Client: The target is a DUF3263 domain-containing protein from Streptomycetaceae: MTALPPNGPAGPDDSTPLTDRDRAVLAVERQSWAGPGAKERAIRERLGISPTRYYQLLNALLDDRRALEADPVTVNRLRRVREARRGRR

The starting design is a 76-residue minibinder: MTREEIKAEIDRLGDLLGIDNEALIDAFEERLLDLISEEEAEGMTADDILAAYKYRLNNPDSDDFDSYVKKRIRAQ

Modelled complex:
């Protein structure tokens, strides 16, 4: 019984650390890949999940304060990419 | 379709299907365009792109996306 009650709205963020899987998602995004095939193979091999599941997790991480604090360069870059694509639509 | 037409169609399908995960849309686009040649792309229709997108979304754990796409192209 070590958890403090959260002071804000209910959510999965401040009271829990990023999982090893969340950290692995950020690590994949920090790397350069020869192409999308190589990236998708690495996703399956390193994380044991499908690319579709991976991008669902990534999208949630881009709005997660803990991910921004852990890797602000990567998260801010991907947020800018996301906003640019949204503006294109 | 040209590669630029495919990119535009993928954006349109994202809006049509209500997908707000831009990284997922970008990943589909990059994977599809990496998989197919320009010649194969010219033989694809908007229906082929929609079918490929739905297949990827509905079969997230499968590793047969490439063969599914190639099978659709060959059926044309």

How does it sit?

Consultant: Mainly on its second helix. The binder's acidic D11, D15, E22, D26 and E29 face the target's arginine-rich end, around R85, R88 and R89. Binder A23, L24 and A27 cover target Y55, while binder R31 and R56 pair with target E40. Every structure and binding outcome here comes from computation, not experiment.

Client: What do A8K, A23L, S62T and Y68F do together?

Consultant: This design scores far above the start and becomes the parent sequence. In helix 2, A23 touches only target Y55, whereas leucine reaches L58, N59, L62 and R82. Binder K8 and F68 make no steady contact, T62 keeps the backbone hydrogen bond to target R44, and binder D63 gains a salt bridge there. Better hydrophobic packing is a plausible cause, but no swap is isolated.

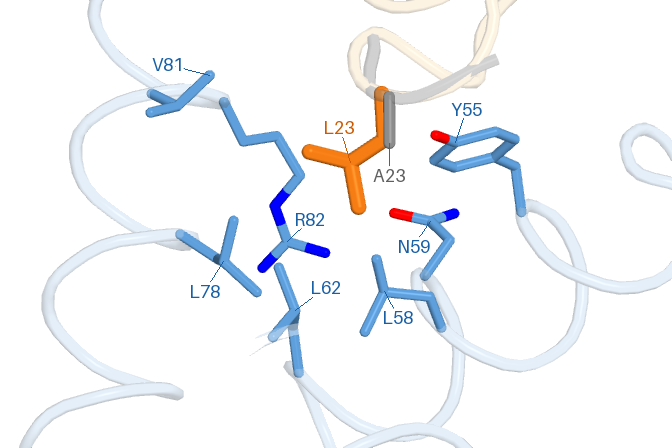
A23L, with the old side chain gray, the new one orange, and target residues including Y55, L58 and L62 blue. Dashes in these pictures mark polar contacts in a single prediction; the discussion ignores those that don't recur across predictions.

Client: What about D11I, in helix 1?

Consultant: It is predicted to be harmless, and the parent stays. Isoleucine touches target R88 but gives up aspartate's salt bridges to R85 and R88. The binder's other acids may suffice.

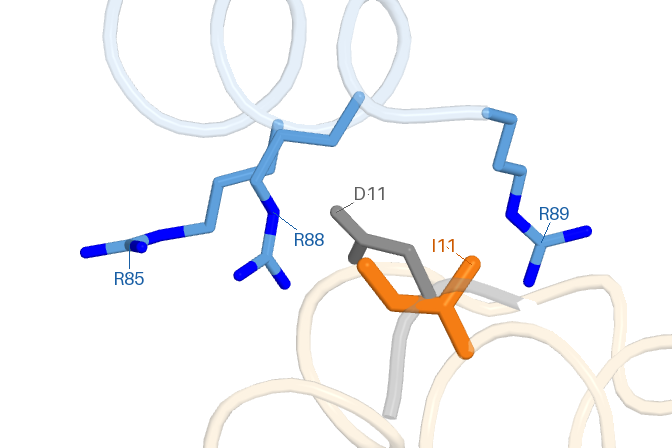
D11I beside target R85, R88 and R89.

Client: And R31N, in helix 2?

Consultant: Predicted affinity is about the same, so R31 remains. Asparagine still touches target P36 and replaces the salt bridge to E40 with a hydrogen bond, apparently an adequate substitute.

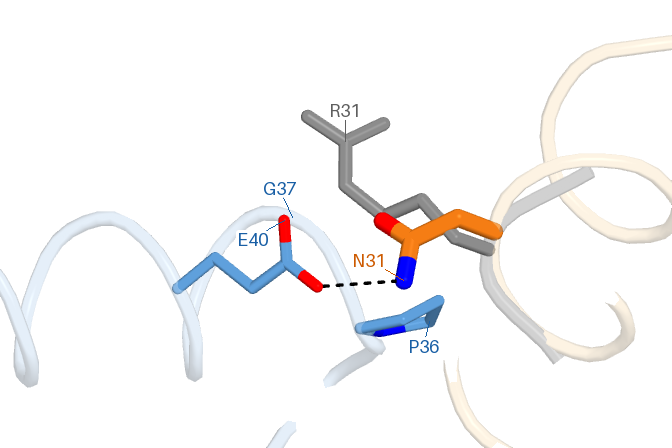
R31N with target P36, G37 and E40.

Client: How does E29W fare on that helix?

Consultant: It is expected to hurt. Tryptophan still lies against target R85 but loses glutamate's salt bridges to R85 and R88, suggesting that bulk cannot replace charge here.

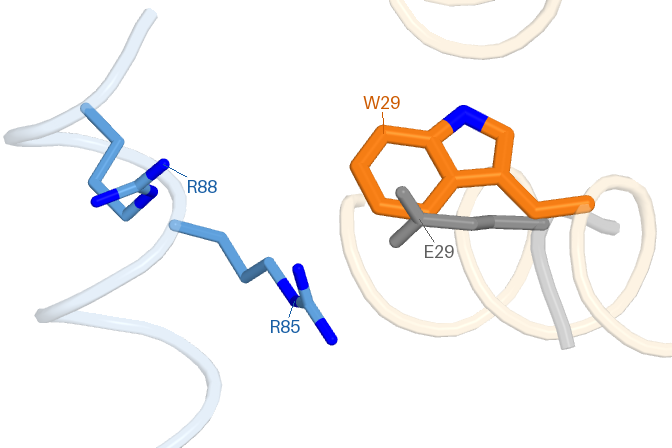
E29W near target R85 and R88.

Client: What happens with L23I?

Consultant: It scores level with the parent, which keeps leucine. Isoleucine retains target L58, L62 and R82, trading N59 for Y55 and V81. This largely hydrophobic patch seems to accept either shape.

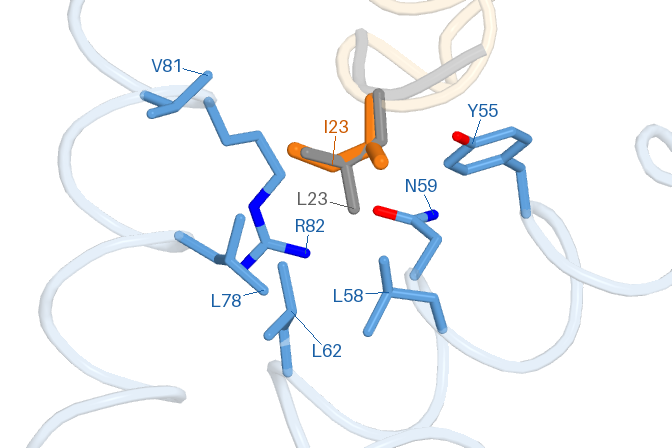
L23I among target residues including Y55, L58, L62 and V81.

Client: And R56E, in helix 4?

Consultant: Predicted affinity is far lower. The salt bridge to target E40 disappears, glutamate finds no steady partner, and binder D63 loses its bridge to target R44. Placing an acid near E40 probably causes repulsion.

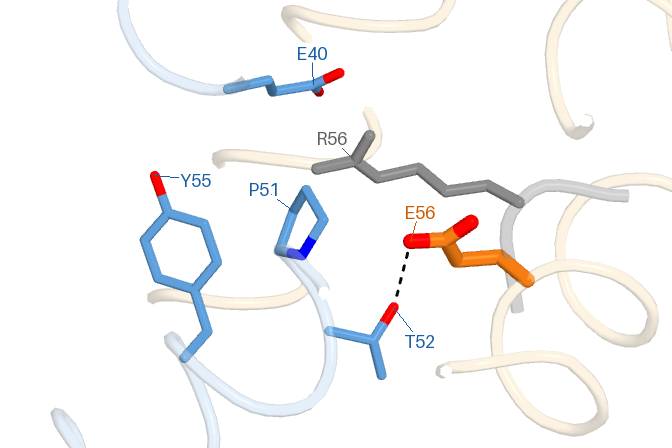
R56E with target E40, P51, T52 and Y55.

Client: Suppose E22A, L23A, D26E and R56F come together?

Consultant: That design is a far poorer predicted binder. It cannot be placed reliably, so its contacts are unknown. The old side chains engage the target's arginines, its L58 and L62 patch, and E40, so the blame cannot be pinned on one swap.

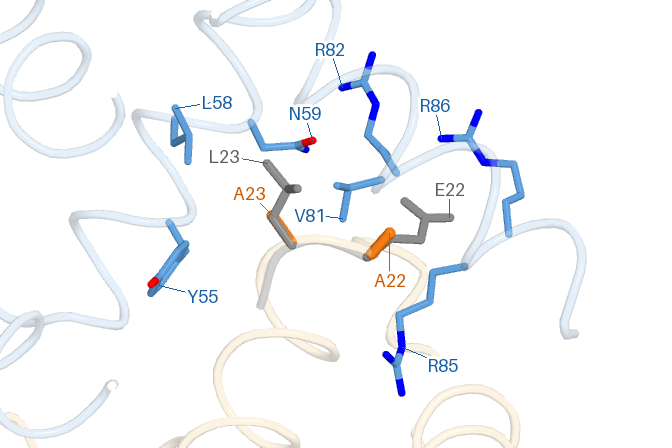
L23A and E22A laid onto the parent's pose, near target residues including L58, R82 and R86.

Client: What about D15E, in helix 1?

Consultant: The prediction hardly moves, and D15 stays. Either acid only grazes target R89, so extra length seems to offer little.

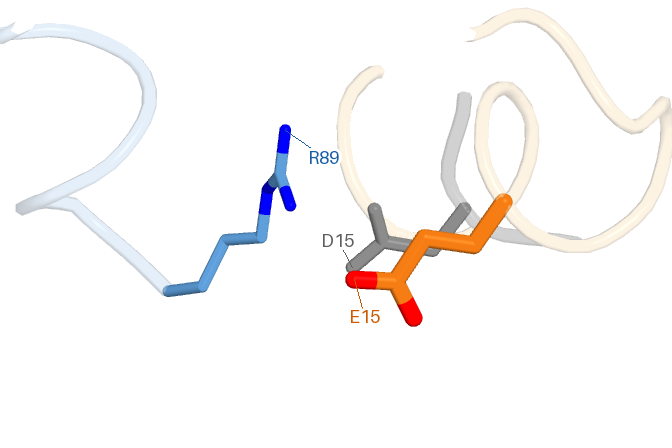
D15E beside target R89.

Client: And E22D, in helix 2?

Consultant: This swap is predicted to be helpful and joins the parent sequence. Both acids rest against target R82, R85 and R86, but the salt bridge moves from R86 to R89. The shorter side chain may position its charge better, although binder D63 loses contact with target R44.

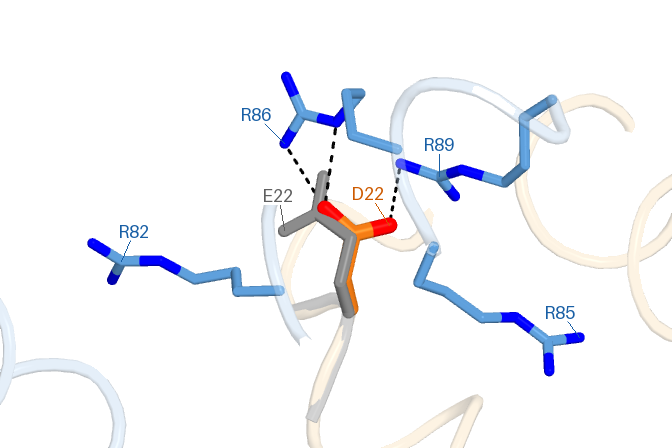
E22D among target R82, R85, R86 and R89.

Client: What does P60D do, in the loop before helix 5?

Consultant: It scores about the same and is not kept. Aspartate only brushes target R44 and S50. Binder positions 60 and 62 lose backbone hydrogen bonds to R44, perhaps offset by a new one from binder R56 to target T52.

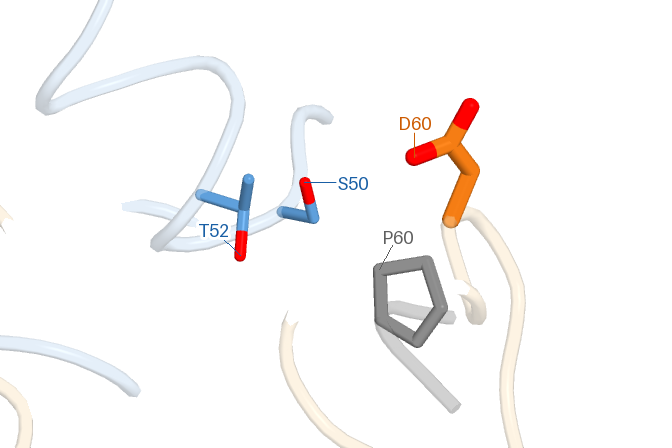
P60D near target S50 and T52.

Client: How about K7R, L24E, E30Y and P60Q?

Consultant: The combination scores below the parent. L24 sits against target T52 and Y55, which glutamate scarcely reaches. Binder positions 7 and 30 keep similar contacts, while Q60 leaves target R44 for S50. Losing hydrophobic cover on Y55 is a possible cause, though not an isolated one.

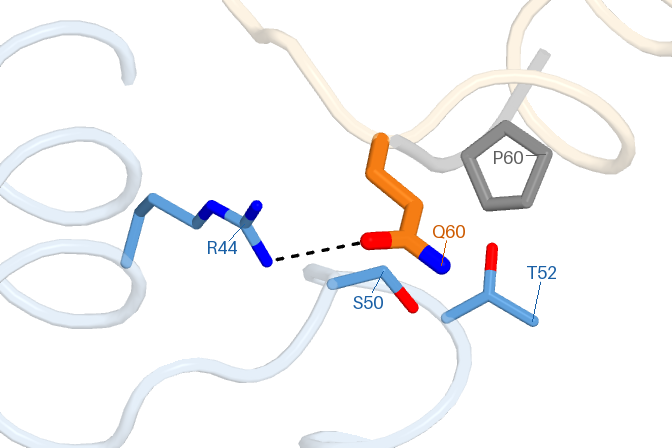
P60Q with target R44, S50 and T52.

Client: And D22H?

Consultant: It is predicted to be harmful. Histidine still touches target R85 and R86, but the salt bridge to R89 goes, as does binder I19's backbone hydrogen bond to that residue. The arginine cluster appears to prefer an acid.

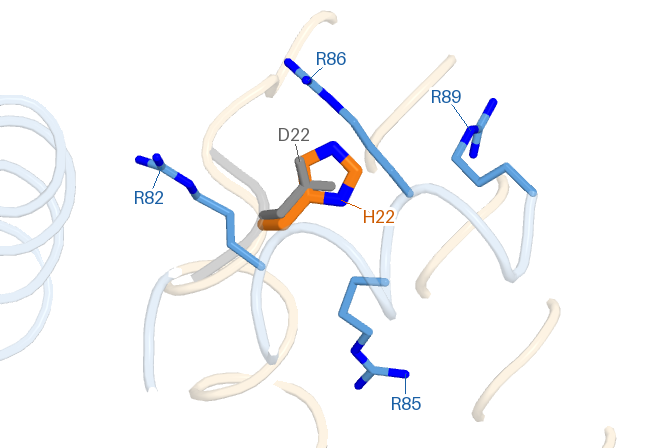
D22H among target R82, R85, R86 and R89.

Client: What about N21Y, just before helix 2?

Consultant: Predicted affinity is much lower. Asparagine hydrogen-bonds to the backbone of target Y55 and touches target N59, while tyrosine holds no lasting contact. Neighbouring binder D22 and L23 also lose some packing, so the ring probably cannot fit where the small amide does.

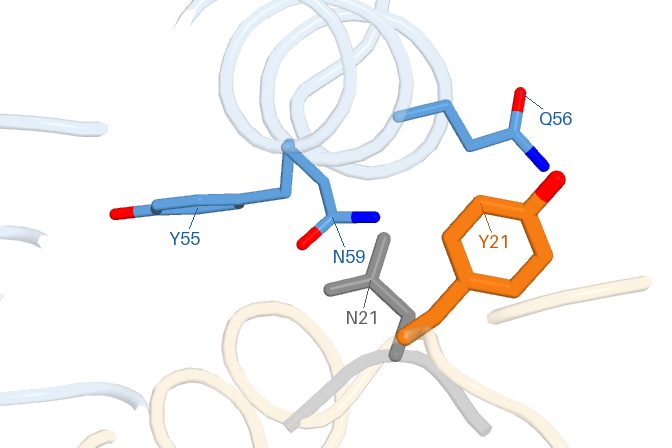
N21Y beside target Y55, Q56 and N59.

Client: How does A27W do, in helix 2?

Consultant: It scores far below the parent. Alanine touches target Y55, and tryptophan also reaches E40 and P51. However, binder R31 loses its packing against E40, and binder R56 ends up near the like-charged target R44. The bulk likely disturbs a close fit.

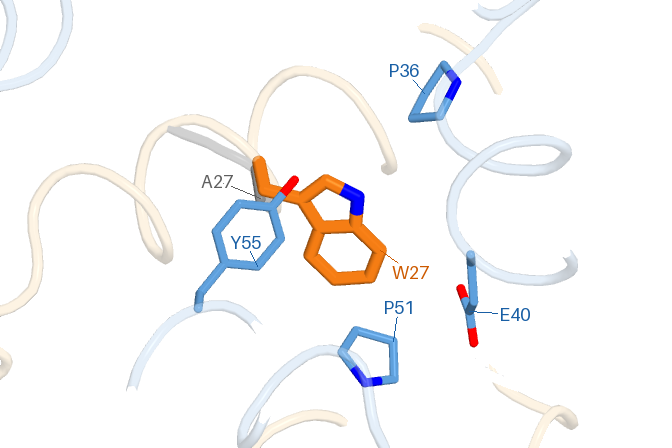
A27W with target P36, E40, P51 and Y55.

Client: And P60Q alone?

Consultant: It is predicted to be harmless, though the parent keeps proline. The backbone hydrogen bond shifts from target R44 to S50, and glutamine touches T52. This suggests that the earlier combination's loss involves its other swaps.

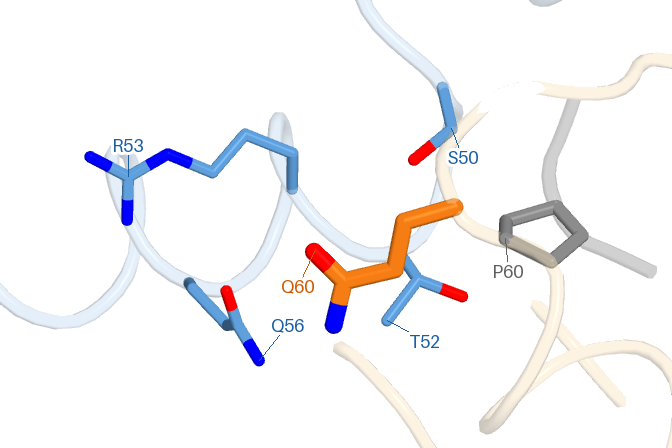
P60Q near target S50, T52, R53 and Q56.

Client: What of N21Q, A27F, L57N and T62D?

Consultant: Together they are expected to hurt. Q21 loses the hydrogen bond to target Y55, and F27 spreads beyond Y55 onto target P36, K39, E40 and P51. Binder position 57 still only skims target T52, and binder D62 loses the backbone bond to target R44. The changes at 21 and 27 echo earlier losses, but their shares cannot be separated.

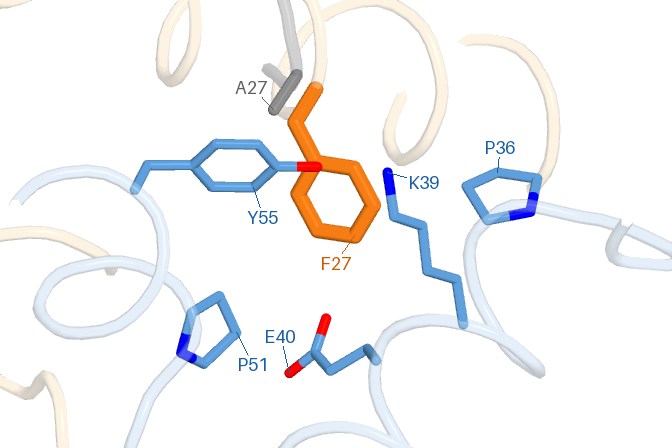
A27F among target P36, K39, E40, P51 and Y55.

Client: And R56Y?

Consultant: This design is a better predicted binder and becomes the parent sequence. Tyrosine gives up the salt bridge to target E40 and only lightly touches E40, P51 and Y55, so its own contacts don't explain the gain. The cause may be indirect, since the binder's loop residue N59 gains hydrogen bonds to target S50 and T52.

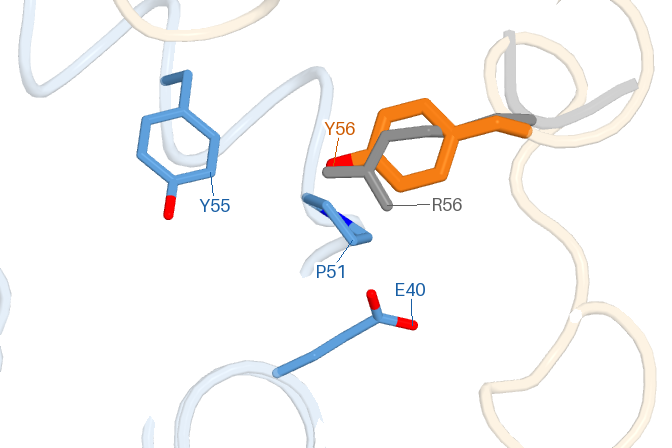
R56Y beside target E40, P51 and Y55.

Client: Which design comes out best overall?

Consultant: That one, which scores far above the start and has a confidently predicted interface. It carries A8K, E22D, A23L, R56Y, S62T and Y68F: MTREEIKKEIDRLGDLLGIDNDLLIDAFEERLLDLISEEEAEGMTADDILAAYKYYLNNPDTDDFDSFVKKRIRAQ

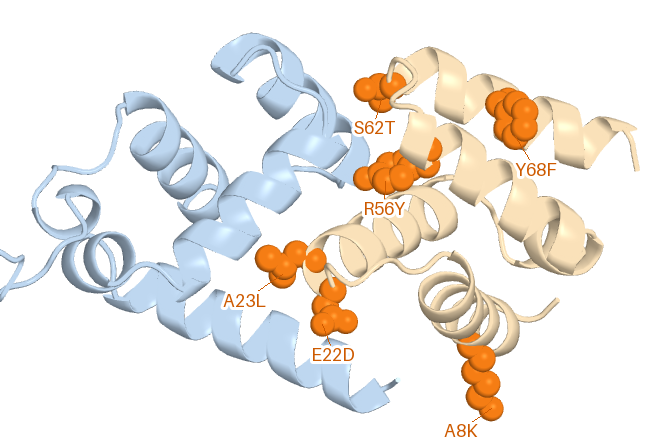
The final complex, with the target pale blue, the binder pale orange, and side chains that differ from the start as orange spheres.

Client: So what does this target want from a binder?

Consultant: The predictions favor acids facing its arginine-rich end, particularly aspartate at binder position 22 and glutamate at 29. Binder D26 also pairs with target R85, while the charge at binder 11 seems dispensable.

Around target Y55, L58 and L62, they favor a close fit: asparagine at binder 21 for its hydrogen bond, leucine or isoleucine at 23, probably a hydrophobic residue at 24, and a small one at 27. Near target E40, tyrosine at binder 56 scores above arginine. The binder's stretch from 59 to 63 adds polar contacts, and positions 31 and 60 tolerate the replacements tried.

They disfavor large rings at 21 or 27, removing the charge at 22 or 29, and placing an acid at 56.